# Antibody Fv mutants against a Chitinophaga helix-turn-helix domain-containing protein

Target (residues written without a prefix): MPKKLEIVLLFAENLRRIRKEKGYSLRKLESRCVKIDNADLSRYEHADKNLYIGTLEEIAKALEVLAAELLLPPGYEIRKKE

Starting Fv (heavy chain H:, light chain L:, each numbered sequentially): VH: EVQLVESGGGLVQPGGSLRLSCAASGYTLKNSYVHWVRQAPGKGLEWVARVHTGRLATSYNQKFKGRFTLSVDNSKNTAYLQMNSLRAEDTAVYYCARVSLAWWGQGTLVTVSS VL: DIQMTQSPSSLSASVGDRVTITCRSSQSLYYFFFGDLLHWYQQKPGKAPKLLIYTASNLESGVPSRFSGSGSGTDFTLTISSLQPEDFATYFCSQMRGGTATFGQGTKVEIK

Structure prediction before any mutation:
Amino acid sequence: MPKKLEIVLLFAENLRRIRKEKGYSLRKLESRCVKIDNADLSRYEHADKNLYIGTLEEIAKALEVLAAELLLPPGYEIRKKE
Amino acid sequence: EVQLVESGGGLVQPGGSLRLSCAASGYTLKNSYVHWVRQAPGKGLEWVARVHTGRLATSYNQKFKGRFTLSVDNSKNTAYLQMNSLRAEDTAVYYCARVSLAWWGQGTLVTVSS
Amino acid sequence: DIQMTQSPSSLSASVGDRVTITCRSSQSLYYFFFGDLLHWYQQKPGKAPKLLIYTASNLESGVPSRFSGSGSGTDFTLTISSLQPEDFATYFCSQMRGGTATFGQGTKVEIK
Repeated sequence: MPKKLEIVLLFAENLRRIRKEKGYSLRKLESRCVKIDNADLSRYEHADKNLYIGTLEEIAKALEVLAAELLLPPGYEIRKKE
Repeated sequence: EVQLVESGGGLVQPGGSLRLSCAASGYTLKNSYVHWVRQAPGKGLEWVARVHTGRLATSYNQKFKGRFTLSVDNSKNTAYLQMNSLRAEDTAVYYCARVSLAWWGQGTLVTVSS
Repeated sequence: DIQMTQSPSSLSASVGDRVTITCRSSQSLYYFFFGDLLHWYQQKPGKAPKLLIYTASNLESGVPSRFSGSGSGTDFTLTISSLQPEDFATYFCSQMRGGTATFGQGTKVEIK
């Protein structure tokens, strides 16, 4: 297997963490998605599949989080520079 | 301007309880992390816990297993740290911090003594 | 847990001196795109810590340019190029790579 891209690994980790923080099963998250099924969600959480930016948007909407949050390290947040 | 103000510290006997508050002013705590960090007199900094104010997800330093609980009241723009079964070694200044530990309150002193 | 070790524990210096403080982590602090999740704080007696440097080398807004951070992976350095009277304080490094934070034990910078 070729080495997985770091961003795909980080997305997988954040997706699993945020989904679990929301109390969602993979099936519950699937039910909130339009085009993404349970098998695809499982592949994303295992970093077994790369994703399009539109897929990131759909998952973020289904989780009701900012798309950027799926790429941030845990415990960090974006601040507006004042 | 954004301010964080801790309160609720004081003197408590071993085995007692206190609830600390972290009140934010200037901006709403929408979908942010609030952290608690403590510092015993003359000692270094020790991370206690964090809460995500939107998802209400918490993470705790395992050192405090089961004794400390975070909660949030978004209508009051305030996070809370409930501390139970307090011990002398819990004596410290307790700070709340936001924005990935970039913004800190002034701290509130908790003294656990007979 | 990621352990953070600072050196030295204290130092004495004069106004105008160049001061360096080192920090080592037990694991790499690198996080893709965002860099090394290592931060430096200044703390004066009776006050809360103040963020100086975030992500190893980025100066926090309002912090004087005499402060700089360098290093990567597990080895990091805070430098004060020309020490000023207001810089006598304790300095902490910290990490928050896995969503929990740990801090170095601190370095007290005192007047010689």

All structures and binding outcomes here are computed rather than measured.

## Mutant 1

Q: Is H:Y33G, in CDR-H1, predicted to be harmful or helpful relative to the reference, the starting design?

A: Harmful, apparently. The tyrosine lies against the target loop at G75 and Y76. Glycine keeps the backbone hydrogen bond to E77 but loses that packing, and H:H35 loses its bond to G75. The ring probably steadies this loop.

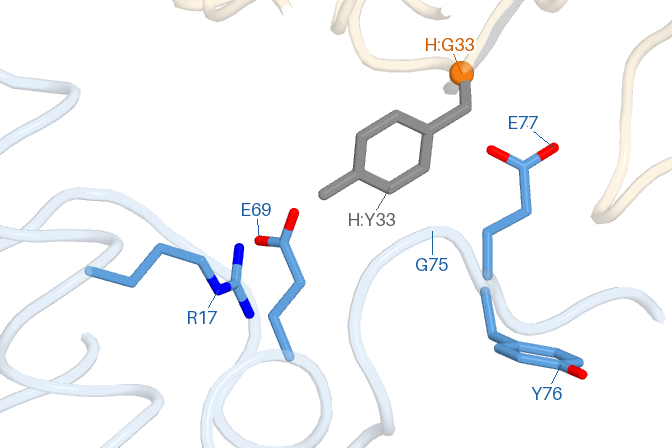
H:Y33G near G75, Y76 and E77, with the old side chain gray, the new one orange and target residues blue. These views use one predicted model apiece and draw its polar contacts as dashes; the text goes by what most predictions agree on, which may be fewer bonds.

## Mutant 2

Q: Is the mutant with L:Y31R, L:F32Y and L:G98E an improvement or a regression in predicted binding?

A: A large regression, with no reliable pose. In the reference, CDR-L1's L:Y31 touches L10, L72 and P73, while L:F32 covers helix residues E6, I7 and L10. L:G98 has no steady contact. Added polarity may suit this greasy patch poorly, but no single mutation can be blamed.

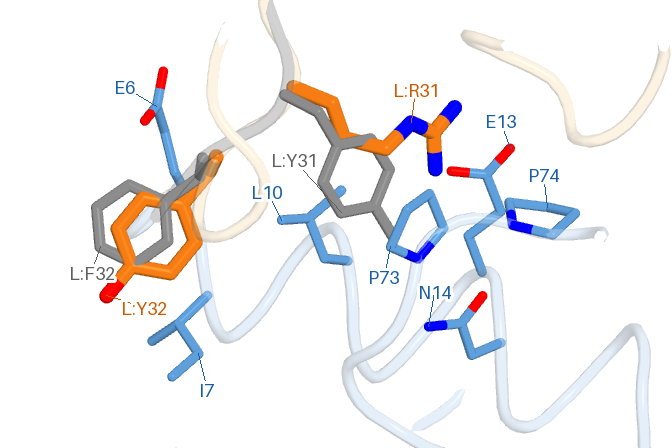
L:Y31R and L:F32Y laid onto the reference pose, near I7, L10 and P73.

## Mutant 3

Q: Are H:R98L, L:L37I and L:M96V together likely to harm binding?

A: Yes, likely very harmful, and no convincing pose emerges. H:R98 only grazes E77, but L:L37 and L:M96 both contact Y76. Their beta-branched replacements may fit around it badly, though the three effects cannot be separated.

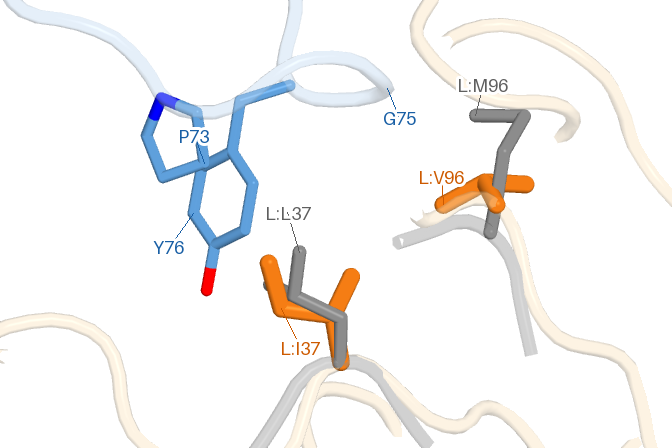
L:M96V and L:L37I near P73, G75 and Y76.

## Mutant 4

Q: Does L:F32D compromise predicted recognition of the target?

A: Yes, severely, leaving the pose uncertain. Aspartate probably brings an unwelcome charge beside hydrophobic I7 and L10 and acidic E6, all of which phenylalanine touches.

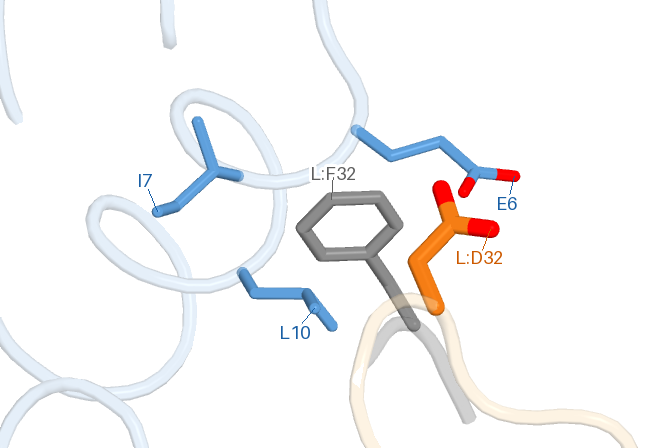
L:F32D laid onto the reference pose, near E6, I7 and L10.

## Mutant 5

Q: Is combining L:Y31R, L:F32Y and L:R97K predicted to be harmful or helpful?

A: Very harmful, apparently, with no dependable pose. L:R97 only brushes P73 and P74 in the reference. Sharing two CDR-L1 mutations with mutant 2 casts suspicion on that pair, without singling out either.

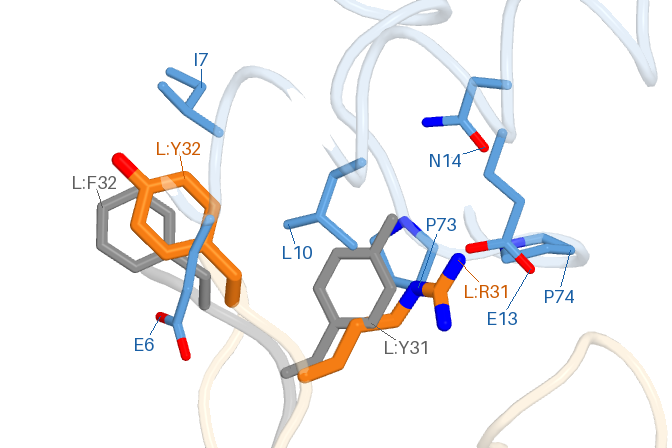
L:Y31R and L:F32Y laid onto the reference pose, near L10, E13 and P73.

## Mutant 6

Q: In predicted binding, is H:S100R, in CDR-H3, an improvement or a regression?

A: A regression. Arginine still touches Y76 but lacks serine's hydrogen bond to the E77 backbone, and H:V99 loses its own bond to E77. New packing against E77 and R79 seemingly cannot compensate.

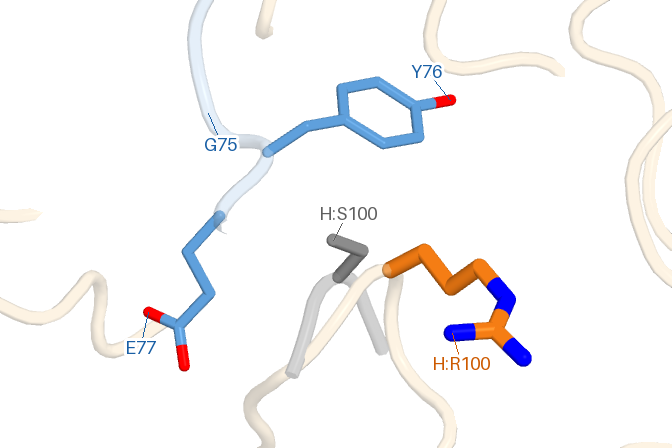
H:S100R near G75, Y76 and E77.

## Mutant 7

Q: Is H:H52K, in CDR-H2, likely to harm binding?

A: No, likely neutral, so the reference stays. Histidine scarcely reaches E69, whereas lysine forms a salt bridge with it. The bridge may merely repay the cost of desolvating its charges.

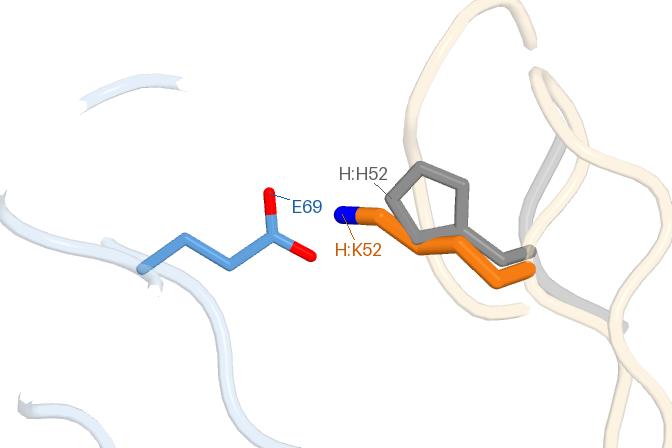
H:H52K near E69.

## Mutant 8

Q: Does L:F32P compromise predicted recognition of the target?

A: No, recognition improves, and this mutant becomes the reference. Proline keeps the contacts with E6, I7 and L10, while L:Y31 gains L71 and L:F34 loses P73. Proline may stiffen CDR-L1 favorably while staying nonpolar, unlike aspartate.

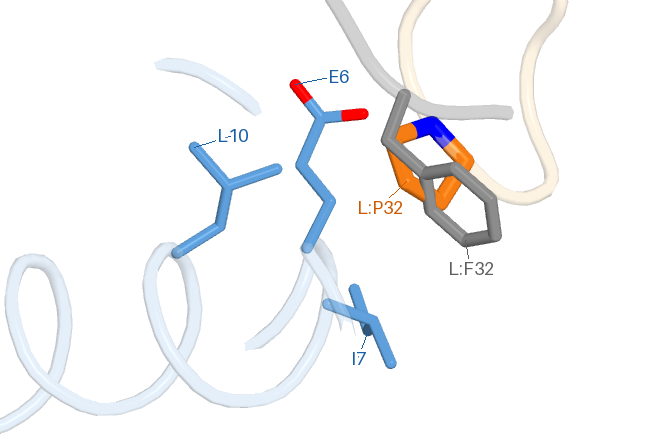
L:F32P near E6, I7 and L10.

## Mutant 9

Q: Is combining H:L56G, H:V99G and L:F34W predicted to be harmful or helpful?

A: Helpful, apparently, and all three carry forward into a new reference. L:F34 touches L71 and L72. Tryptophan spans L10, L72 and P73 and hydrogen-bonds to the L71 backbone, a plausible benefit, though this mutant cannot apportion credit. H:G99 keeps valine's backbone bond to E77 but drops its R79 contact. Position H:56 makes no steady contact either way.

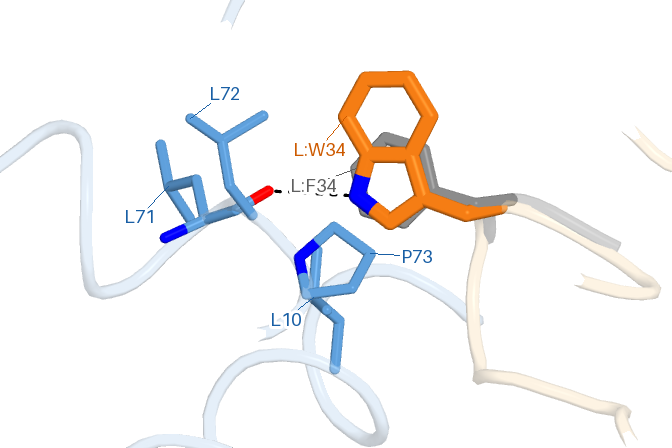
L:F34W near L10, L71, L72 and P73, with the old binder laid onto the new pose.

## Mutant 10

Q: In predicted binding, is L:H39P an improvement or a regression against the reference?

A: A regression. This CDR-L1 histidine both contacts and hydrogen-bonds to Y76, and proline does neither. H:Y33 and H:H35 also lose bonds to that loop. New polar contacts with R17 and E21 appear to be poor substitutes.

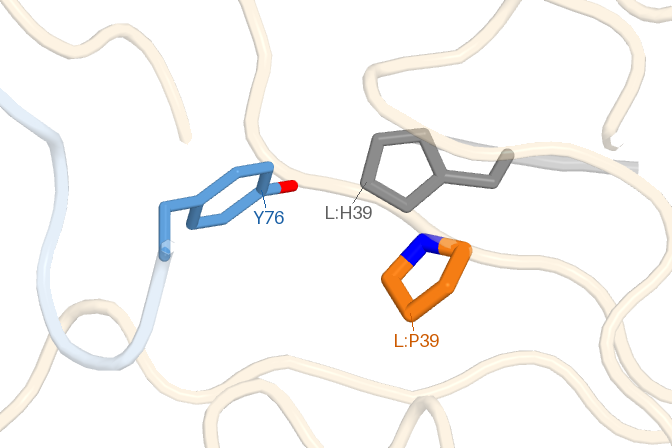
L:H39P near Y76.

## Mutant 11

Q: Is L:L37P likely to harm binding?

A: Yes, likely very harmful, with no trustworthy pose. Leucine nestles against P73 and Y76. Proline has less reach and may also distort this stretch of CDR-L1.

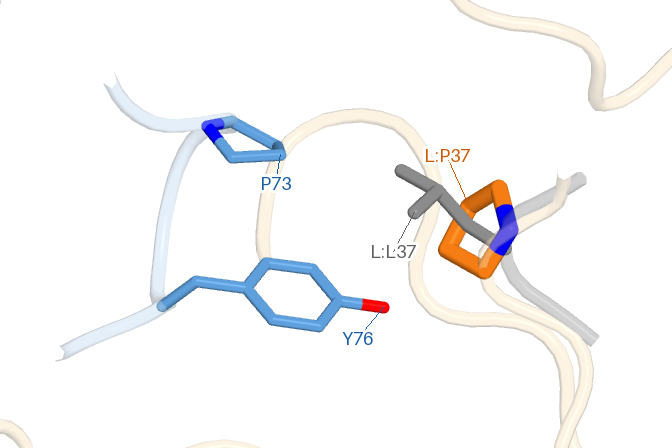
L:L37P laid onto the reference pose, near P73 and Y76.

## Mutant 12

Q: Do H:Y33H, L:P32L and L:R97F together compromise predicted recognition?

A: Yes, severely. Histidine keeps tyrosine's G75 and E77 contacts but misses Y76. Phenylalanine forfeits the salt bridge that L:R97 makes with E13 in the current reference. Leucine still touches L9 and L10, and adds E6, but lacks proline's rigidity. Any of these could contribute.

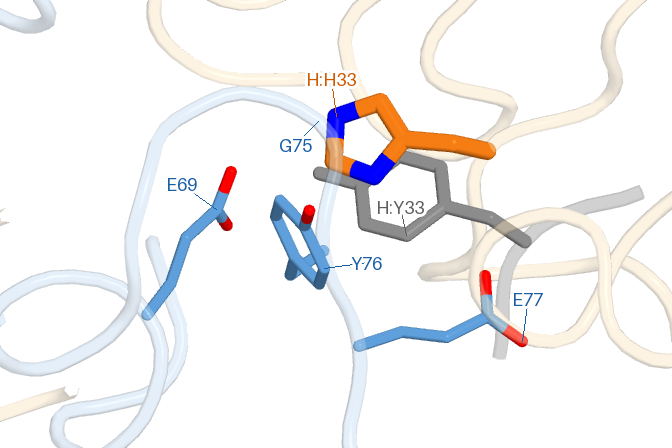
H:Y33H near G75, Y76 and E77.

## Mutant 13

Q: Is combining H:Y33R, H:S100I and L:Y30W predicted to be harmful or helpful?

A: Very harmful, apparently. The pose shifts, and H:R33 leaves the G75–E77 stretch for salt bridges with E21 and E69, close to like-charged R17. H:I100 trades serine's bond to E77 for a backbone bond to G75. L:W30 touches E6 without tyrosine's hydrogen bond. The lost contacts probably outweigh the new ones.

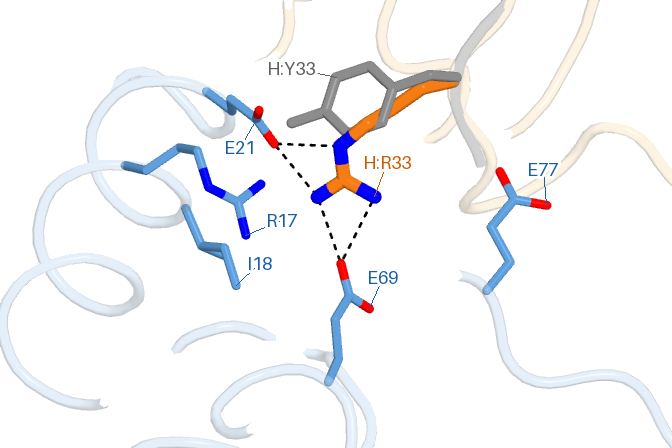
H:Y33R near R17, E21 and E69, with the old binder laid onto the new pose.

## Mutant 14

Q: In predicted binding, is L:W34F an improvement or a regression?

A: A regression. Phenylalanine still reaches L10, L72 and P73, and touches L71, but cannot donate a hydrogen bond to the L71 backbone. This lone reversal suggests that tryptophan contributes to the gain in mutant 9, perhaps through its indole NH.

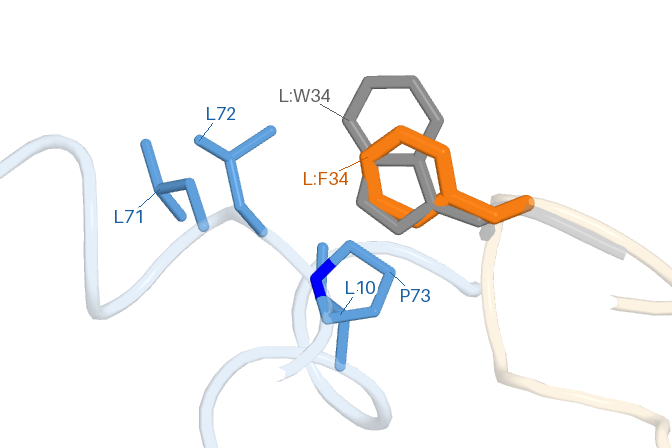
L:W34F near L10, L71, L72 and P73.

## Mutant 15

Q: Are H:S32T, L:F33G and L:L37F together likely to harm binding?

A: Yes, likely very harmful. H:T32 gains a hydrogen bond to E77, and L:F37 keeps leucine's partners, P73 and Y76. L:G33 retains the backbone bond to E6 but gives up the ring covering E6, I7 and L10. The pose shifts, and H:Y33 loses Y76 and E77. The missing ring is a plausible but unproven cause.

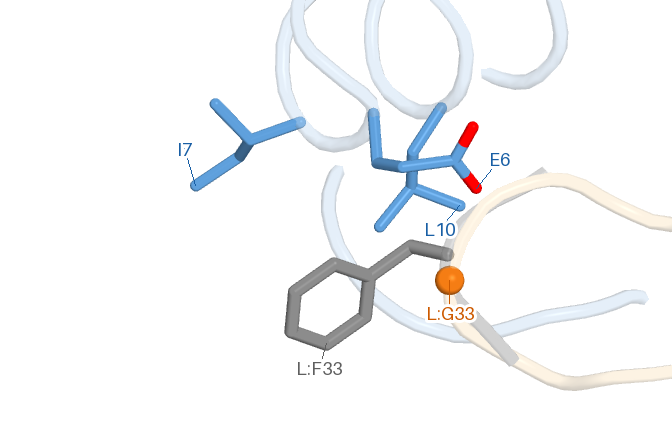
L:F33G near E6, I7 and L10.

## What the predictions favor

The best design is mutant 9, carrying L:F32P, L:F34W, H:L56G and H:V99G. Its predicted binding is far better than the starting design's, with moderate confidence in the interface.

Final sequence: VH: EVQLVESGGGLVQPGGSLRLSCAASGYTLKNSYVHWVRQAPGKGLEWVARVHTGRGATSYNQKFKGRFTLSVDNSKNTAYLQMNSLRAEDTAVYYCARGSLAWWGQGTLVTVSS VL: DIQMTQSPSSLSASVGDRVTITCRSSQSLYYPFWGDLLHWYQQKPGKAPKLLIYTASNLESGVPSRFSGSGSGTDFTLTISSLQPEDFATYFCSQMRGGTATFGQGTKVEIK

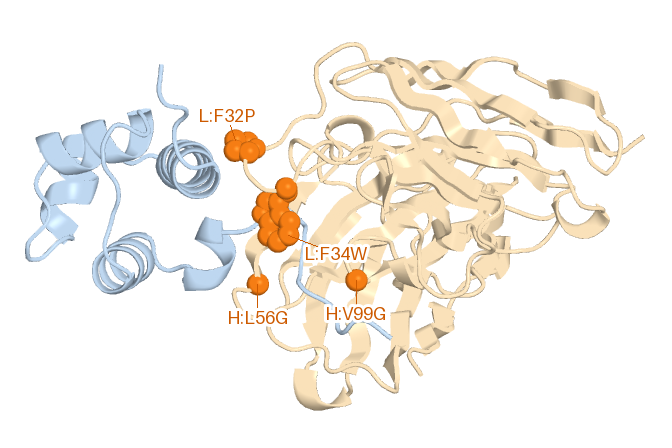
The final complex, target pale blue and binder pale orange, with side chains that differ from the start as orange spheres.

Along the target's P73–E77 loop, the predictions favor tyrosine at H:33, leucine at L:37, and hydrogen bonding from histidine at L:39 and serine at H:100. H:H35 and L:M96 complete this grip, centered on Y76.

At L9, L10 and L71–P73, they favor a largely nonpolar CDR-L1, with proline at L:32 and tryptophan at L:34. The aromatics L:Y31 and L:F33 also seem worth keeping, though neither is tested alone.

They disfavor negative charge at L:32, proline at L:37 or L:39, and trading contacts with Y76 and E77 for salt bridges elsewhere.